# Side-chain replacements in an antibody Fv against a Cupriavidus OB-fold protein

Target, a bacterial OB-fold domain-containing protein from Cupriavidus: MQRILTTTALAAALGLSAAGASAQYTGPSTVPVMTVKALQADGKDDQQAVLRGKIVSSVGDERYLFSDGTGQIKVKIKARTWPAQKPVDAQTTVELVGEYDKELIGESHFDVKEIRLP

Starting Fv: VH: QVQLPESGPRLVKPSETLSLTCSVSGESISNRNYAWTWIRQHPGKGLEWIGNILSSGSTNYSPSLKTRLTISIDTSKNQFYLRLNSATAADTAVYYCARGNYDGDIPYPLLMGIDVWGQGTTVTVSS VL: DIVMTQSPLSLPVTPGEPASISCRSSQSLDDSDGGTQVDWYLQKPGQSPQLLIYLISVRASGVPDRFSGSGSGTYFTLKISRVEAEDVGVYYCMQVDPTTGTFGQGTKVEIK

The site comprised target strand residues Arg52, Lys54 and Val56, the stretch from Asp68 to Gln72, and nearby Thr35, Lys37 and Thr93. CDR-H3 lay across Arg52, Lys54 and the Asp68–Thr70 loop. CDR-L1 met Lys37 and the same loop, while CDR-L2 reached Val56 and Gln72.

Every structure and binding outcome here came from computation, not experiment. Numbering is sequential along each chain; binder residues are labelled VH or VL, and unlabelled residues belong to the target. Each design was compared with the parent, the best design up to that point.

## VL p.Asp33Lys

VL Asp33, in CDR-L1, only grazed target Lys37 and Thr70. The predicted effect of p.Asp33Lys on binding was strongly negative, and the parent was retained. The variant could not be placed reliably on the target, and the faint original contacts did not explain so large a loss.

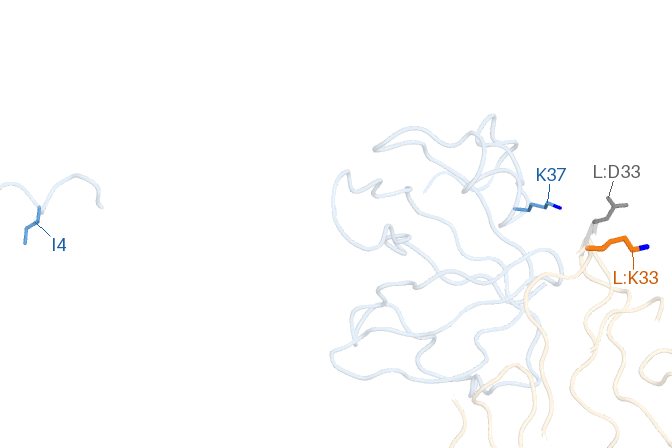
VL p.Asp33Lys near target Ile4 and Lys37, with the old side chain gray, the new one orange and target residues blue. Throughout, dashed lines are the polar contacts of just the one model drawn; the description keeps to bonds found in a majority of the models.

## VH p.Asn101Pro

VH Asn101, in CDR-H3, made marginal contact with target Gln91. With p.Asn101Pro, engagement was predicted to be enhanced, and this design became the parent. The proline packed against Gln91, and VL Val58 gained contact with Ser57. The ring may have supplied a compact packing surface while restraining the base of the long loop.

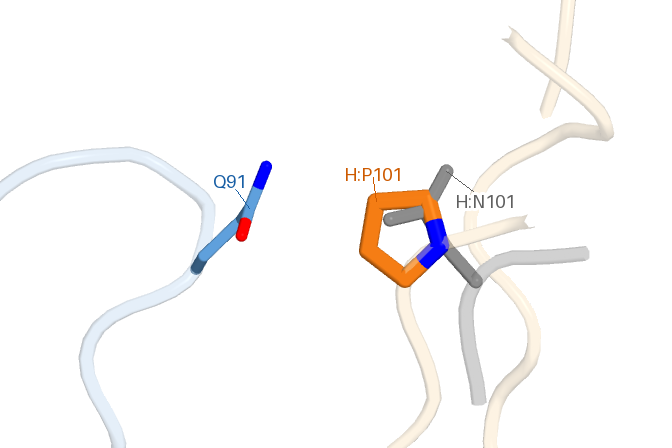
VH p.Asn101Pro beside target Gln91.

## VL p.Gly34Gln

VL Gly34, in CDR-L1, formed a backbone hydrogen bond with target Lys37. In the computational screen, p.Gly34Gln was predicted to weaken binding greatly and was not kept. The bond disappeared, and glutamine merely brushed Gly69 and Thr70. Glycine can adopt backbone angles that other residues disfavor, and this loop may have needed them.

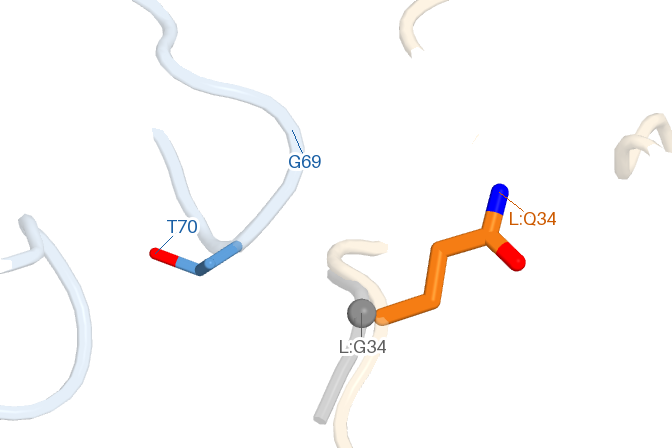
VL p.Gly34Gln beside target Gly69 and Thr70.

## VL p.Gly34Asp

The same VL glycine, bonded to target Lys37, was next altered by p.Gly34Asp. The modelled grip was thereby loosened severely, and glycine stayed. No dependable bound arrangement emerged. Although aspartate could in principle pair with Lys37, the result suggested that backbone shape or space mattered more than charge.

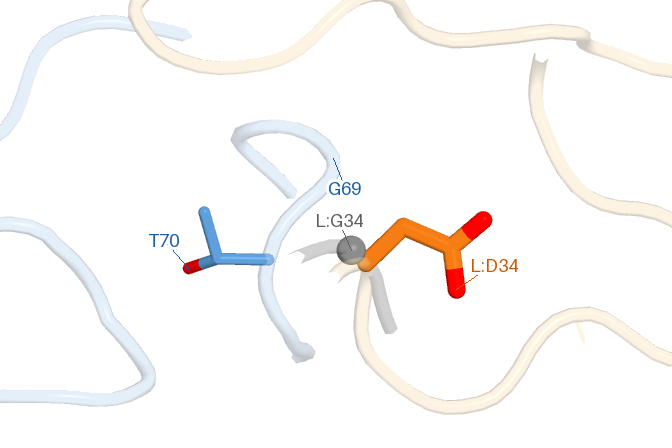
VL p.Gly34Asp near target Gly69 and Thr70.

## VL p.Asp33Ala

In the current parent, VL Asp33 had a backbone hydrogen bond with target Lys37. The p.Asp33Ala variant was predicted to be better able to bind and became the parent. Alanine only skimmed Lys37 and Thr70, while VH Met112 gained packing against Gln91. The local contacts did not explain the improvement, but the carboxylate appeared dispensable.

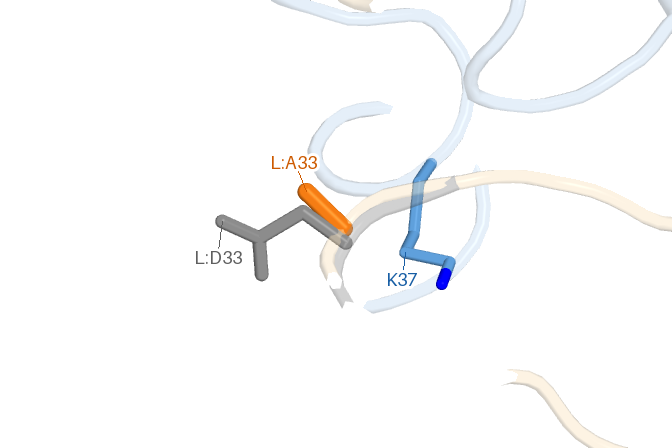
VL p.Asp33Ala near target Lys37.

## VL p.Ala33Lys

VL Ala33 lay in light contact with target Lys37 and Thr70. The computed effect of p.Ala33Lys on binding was about neutral, so alanine was retained. Lysine made the same faint contacts. Its earlier heavy penalty, in a design lacking VH Pro101, therefore seemed to depend on context and could not be put down simply to repulsion from Lys37.

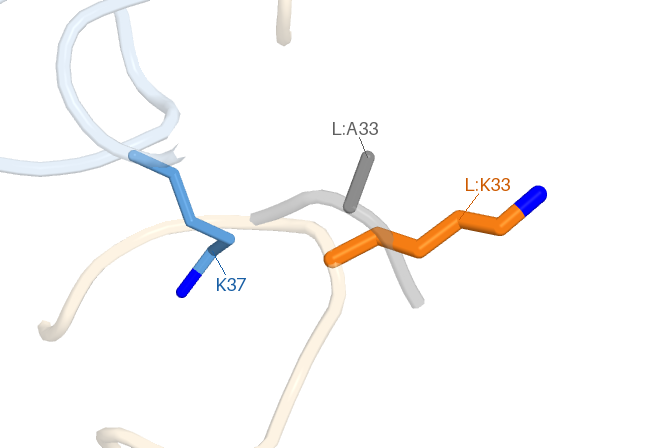
VL p.Ala33Lys near target Lys37.

## VH p.Pro107Ser

VH Pro107, in CDR-H3, rested against target Thr35, Arg52 and Asp68. With p.Pro107Ser, engagement was expected to be badly impaired, and the parent stood. The position of the Fv on the target became uncertain. Serine probably lacked both the packing surface of the ring and its restraint on the backbone.

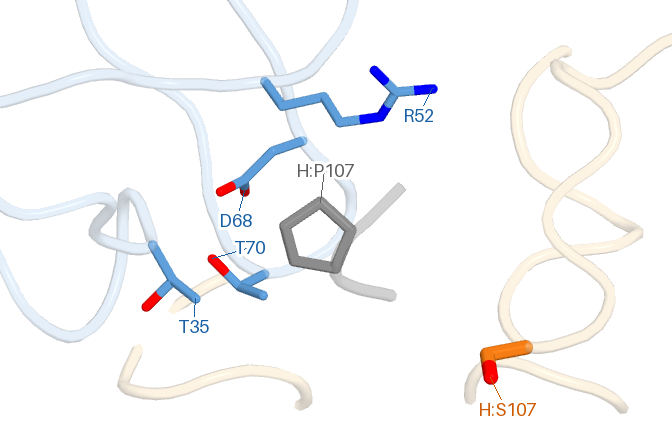
VH p.Pro107Ser laid onto the parent's pose, with target Thr35, Arg52, Asp68 and Thr70.

## VL p.Asp30Tyr

VL Asp30, in CDR-L1, was just within reach of target Lys37. The screen predicted that p.Asp30Tyr would weaken binding sharply, and it was discarded. No reliable complex was obtained. Loss of a negative charge near Lys37 or disruption of the loop by a bulky ring was plausible, but the slight original contact established neither.

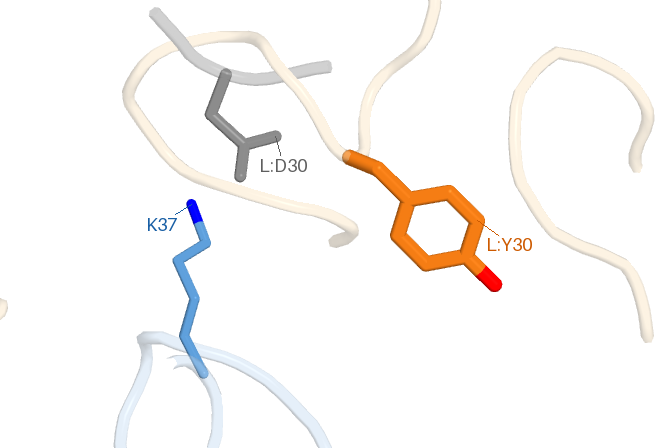
VL p.Asp30Tyr laid onto the parent's pose, near target Lys37.

## VL p.Leu55Ile

VL Leu55, in CDR-L2, packed against target Val56 and had a backbone hydrogen bond with Gln72. The p.Leu55Ile replacement loosened the predicted grip considerably and was not carried forward. Isoleucine packed against Gln72 but kept neither original interaction. VH Ile106 gained contact with Gly53 and VL Thr36 a backbone hydrogen bond with Gln72, whereas VL Gly35 lost its main-chain bonds to Gly69 and Thr70. Moving the side-chain branch closer to the backbone may have shifted VL out of register with the target loop.

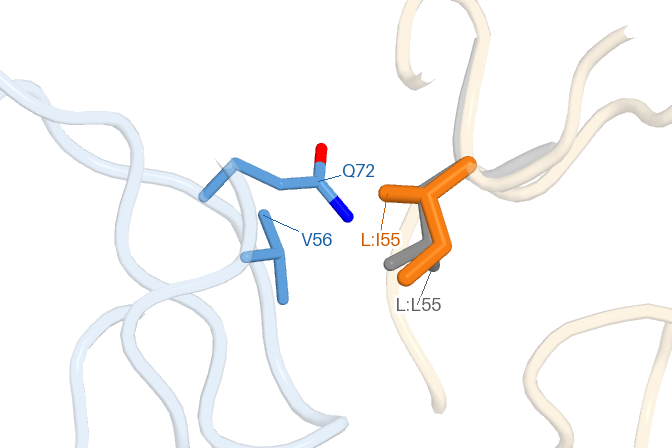
VL p.Leu55Ile beside target Val56 and Gln72.

## VL p.Gly34Asp with VL Ala33

VL Gly34 still formed its backbone hydrogen bond with target Lys37, now with alanine as its neighbor. The p.Gly34Asp variant was predicted to be far less able to bind, leaving the parent unchanged. Again no trustworthy placement was found. Removing the adjacent carboxylate had not made aspartate acceptable, consistent with a need for glycine itself.

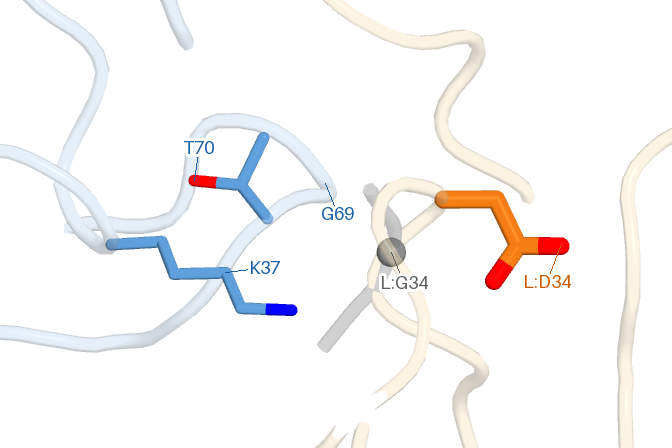
VL p.Gly34Asp near target Lys37, Gly69 and Thr70.

## VH p.Tyr108Glu

VH Tyr108, in CDR-H3, made a main-chain hydrogen bond with target Asp68 and lay against Gly69 and Thr70. The modelled effect of p.Tyr108Glu on binding was strongly negative, and tyrosine was kept. Glutamate preserved these contacts, but VH Met112 lost Gln91 and VL Gly35 lost its main-chain bond to Thr70. A flexible acid near Asp68 probably covered the loop less well than a flat aromatic ring.

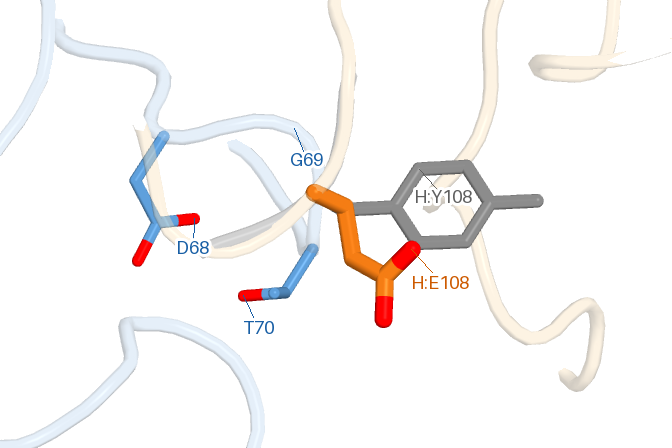
VH p.Tyr108Glu beside target Asp68, Gly69 and Thr70.

## VH p.Ile106Tyr

VH Ile106, in CDR-H3, packed against target Arg52 and Asp68. With p.Ile106Tyr, predicted engagement was severely impaired, and the replacement was dropped. The variant had no well-defined bound position. The large, rigid ring may not have fitted between the target strand and the Asp68 loop.

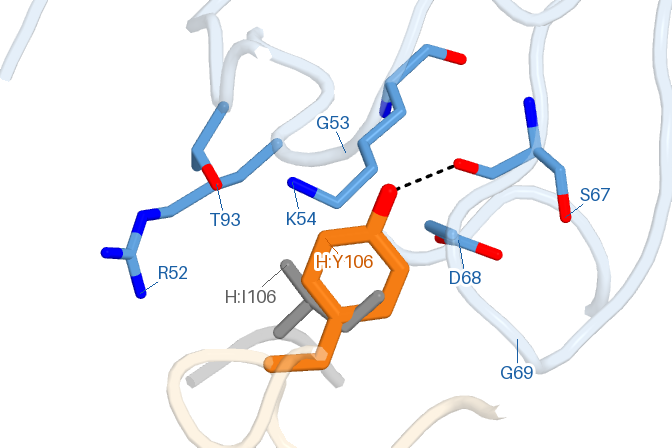
VH p.Ile106Tyr among target Arg52, Gly53, Lys54, Asp68 and neighboring residues.

## VH p.Asp103Thr

VH Asp103, in CDR-H3, packed against target Lys54, formed a salt bridge with it and hydrogen-bonded to Thr93. In the screen, p.Asp103Thr was predicted to weaken binding greatly, so the parent remained. Threonine kept only the packing. VH Leu110 gained contact with Ser67, but VH Pro101 and VH Met112 lost Gln91, and VL Val58 lost Val56. The carboxylate apparently served as an anchor that a short, neutral hydroxyl side chain could not replace.

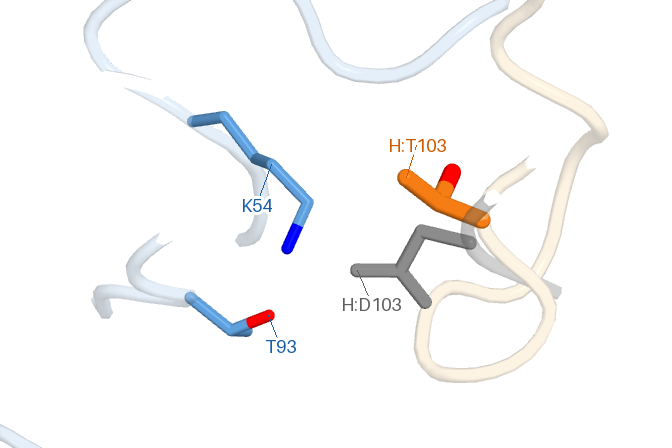
VH p.Asp103Thr beside target Lys54 and Thr93.

## VH p.Pro107Lys

VH Pro107, seated against target Thr35, Arg52 and Asp68, was altered by p.Pro107Lys. The computed grip was thereby much loosened, and proline was retained. As with serine, no convincing complex resulted. Lysine also brought positive charge near Arg52, but the similar outcome of such different side chains pointed to loss of the ring as the likelier cause.

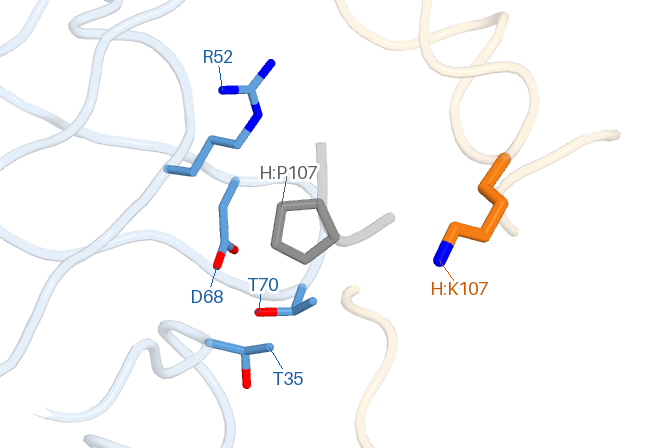
VH p.Pro107Lys laid onto the parent's pose, with target Thr35, Arg52, Asp68 and Thr70.

## VH p.Ile106Leu

VH Ile106 remained in contact with target Arg52 and Asp68. The p.Ile106Leu variant was expected to be better able to bind and became the parent. Leucine kept Asp68 and exchanged Arg52 for Gly53 and Lys54, while VH Leu110 gained packing against Ser67 and Gly69. Branching farther from the backbone probably let it settle against the strand without the bulk of tyrosine.

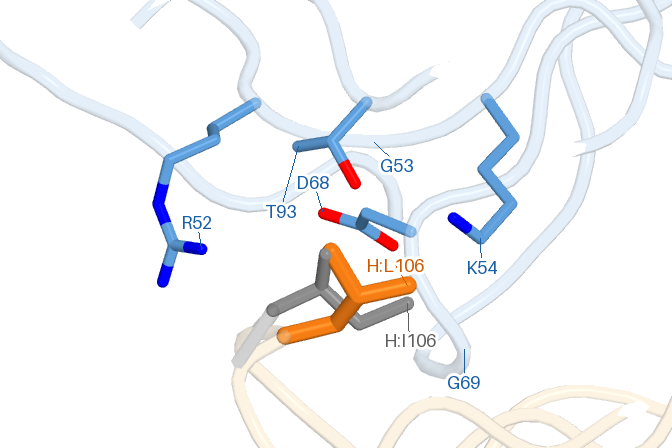
VH p.Ile106Leu among target Arg52, Gly53, Lys54, Asp68 and neighboring residues.

## VH p.Leu111Met

VH Leu111, in CDR-H3, had no persistent contact with the target. The predicted effect of p.Leu111Met on binding was roughly neutral, and leucine was kept. Methionine also stayed clear of the target, so this exchange of similar hydrophobic residues probably changed little at the interface.

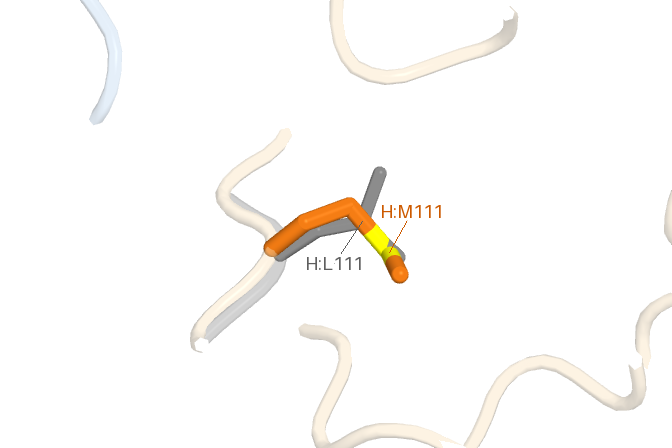
VH p.Leu111Met, with no target residue near enough to be drawn.

## VL p.Ala33Lys with VH Leu106

VL Ala33 still only grazed target Lys37 and Thr70. With p.Ala33Lys, engagement was predicted to be essentially preserved, and the parent was retained. Lysine again made only glancing contacts with those residues, suggesting a peripheral position that could accept a long side chain in this background.

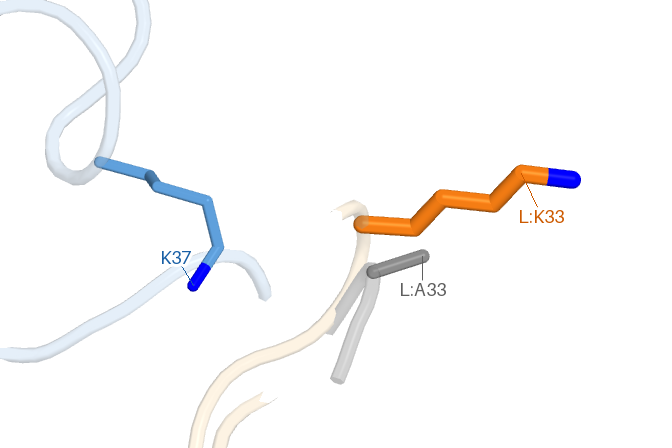
VL p.Ala33Lys near target Lys37.

## The final design

The best design overall combined VH p.Asn101Pro, VH p.Ile106Leu and VL p.Asp33Ala. It was predicted to bind far better than the starting Fv, with a confidently modelled interface.

Final Fv: VH: QVQLPESGPRLVKPSETLSLTCSVSGESISNRNYAWTWIRQHPGKGLEWIGNILSSGSTNYSPSLKTRLTISIDTSKNQFYLRLNSATAADTAVYYCARGPYDGDLPYPLLMGIDVWGQGTTVTVSS VL: DIVMTQSPLSLPVTPGEPASISCRSSQSLDDSAGGTQVDWYLQKPGQSPQLLIYLISVRASGVPDRFSGSGSGTYFTLKISRVEAEDVGVYYCMQVDPTTGTFGQGTKVEIK

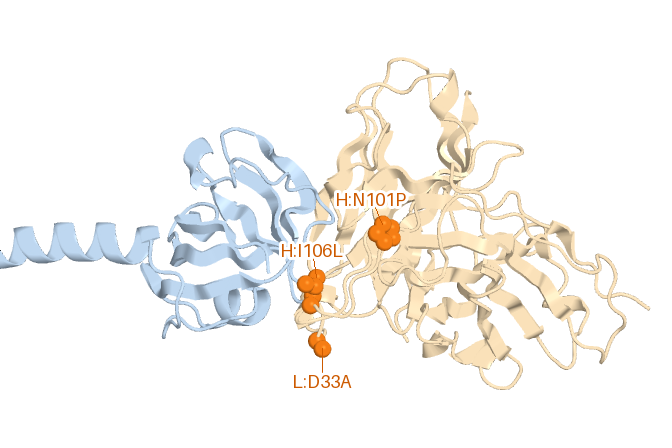
The whole final complex, with the target pale blue, the binder pale orange and side chains that differ from the start as orange spheres.

## What the predictions favored at this target

CDR-H3 carried most of the interface. The predictions favored an acid at VH 103 to pair with target Lys54 and Thr93, leucine at VH 106 against Gly53, Lys54 and Asp68, and tyrosine at VH 108 over Gly69 and Thr70. Proline was preferred at VH 101, against Gln91, and at VH 107, against Thr35 and Asp68. VH Asp105, VH Leu110 and VH Met112 also made contacts but were not varied.

VL contributed largely through backbone hydrogen bonds, including those of VL Asp30 and VL Ser32 with target Lys37 and of VL Gly35 with Gly69 and Thr70. The predictions favored keeping VL Asp30 and VL Gly34, along with VL Leu55 against Val56. At VL 33, alanine was preferred to aspartate, and lysine was tolerated only in the designs carrying VH Pro101.

The predictions argued against removing the VH 103 charge or the VH 107 ring, placing an acid at VH 108, adding a side chain at VL 34, and introducing tyrosine at VH 106 or VL 30. Branching also mattered, since leucine was favored over isoleucine at both VH 106 and VL 55.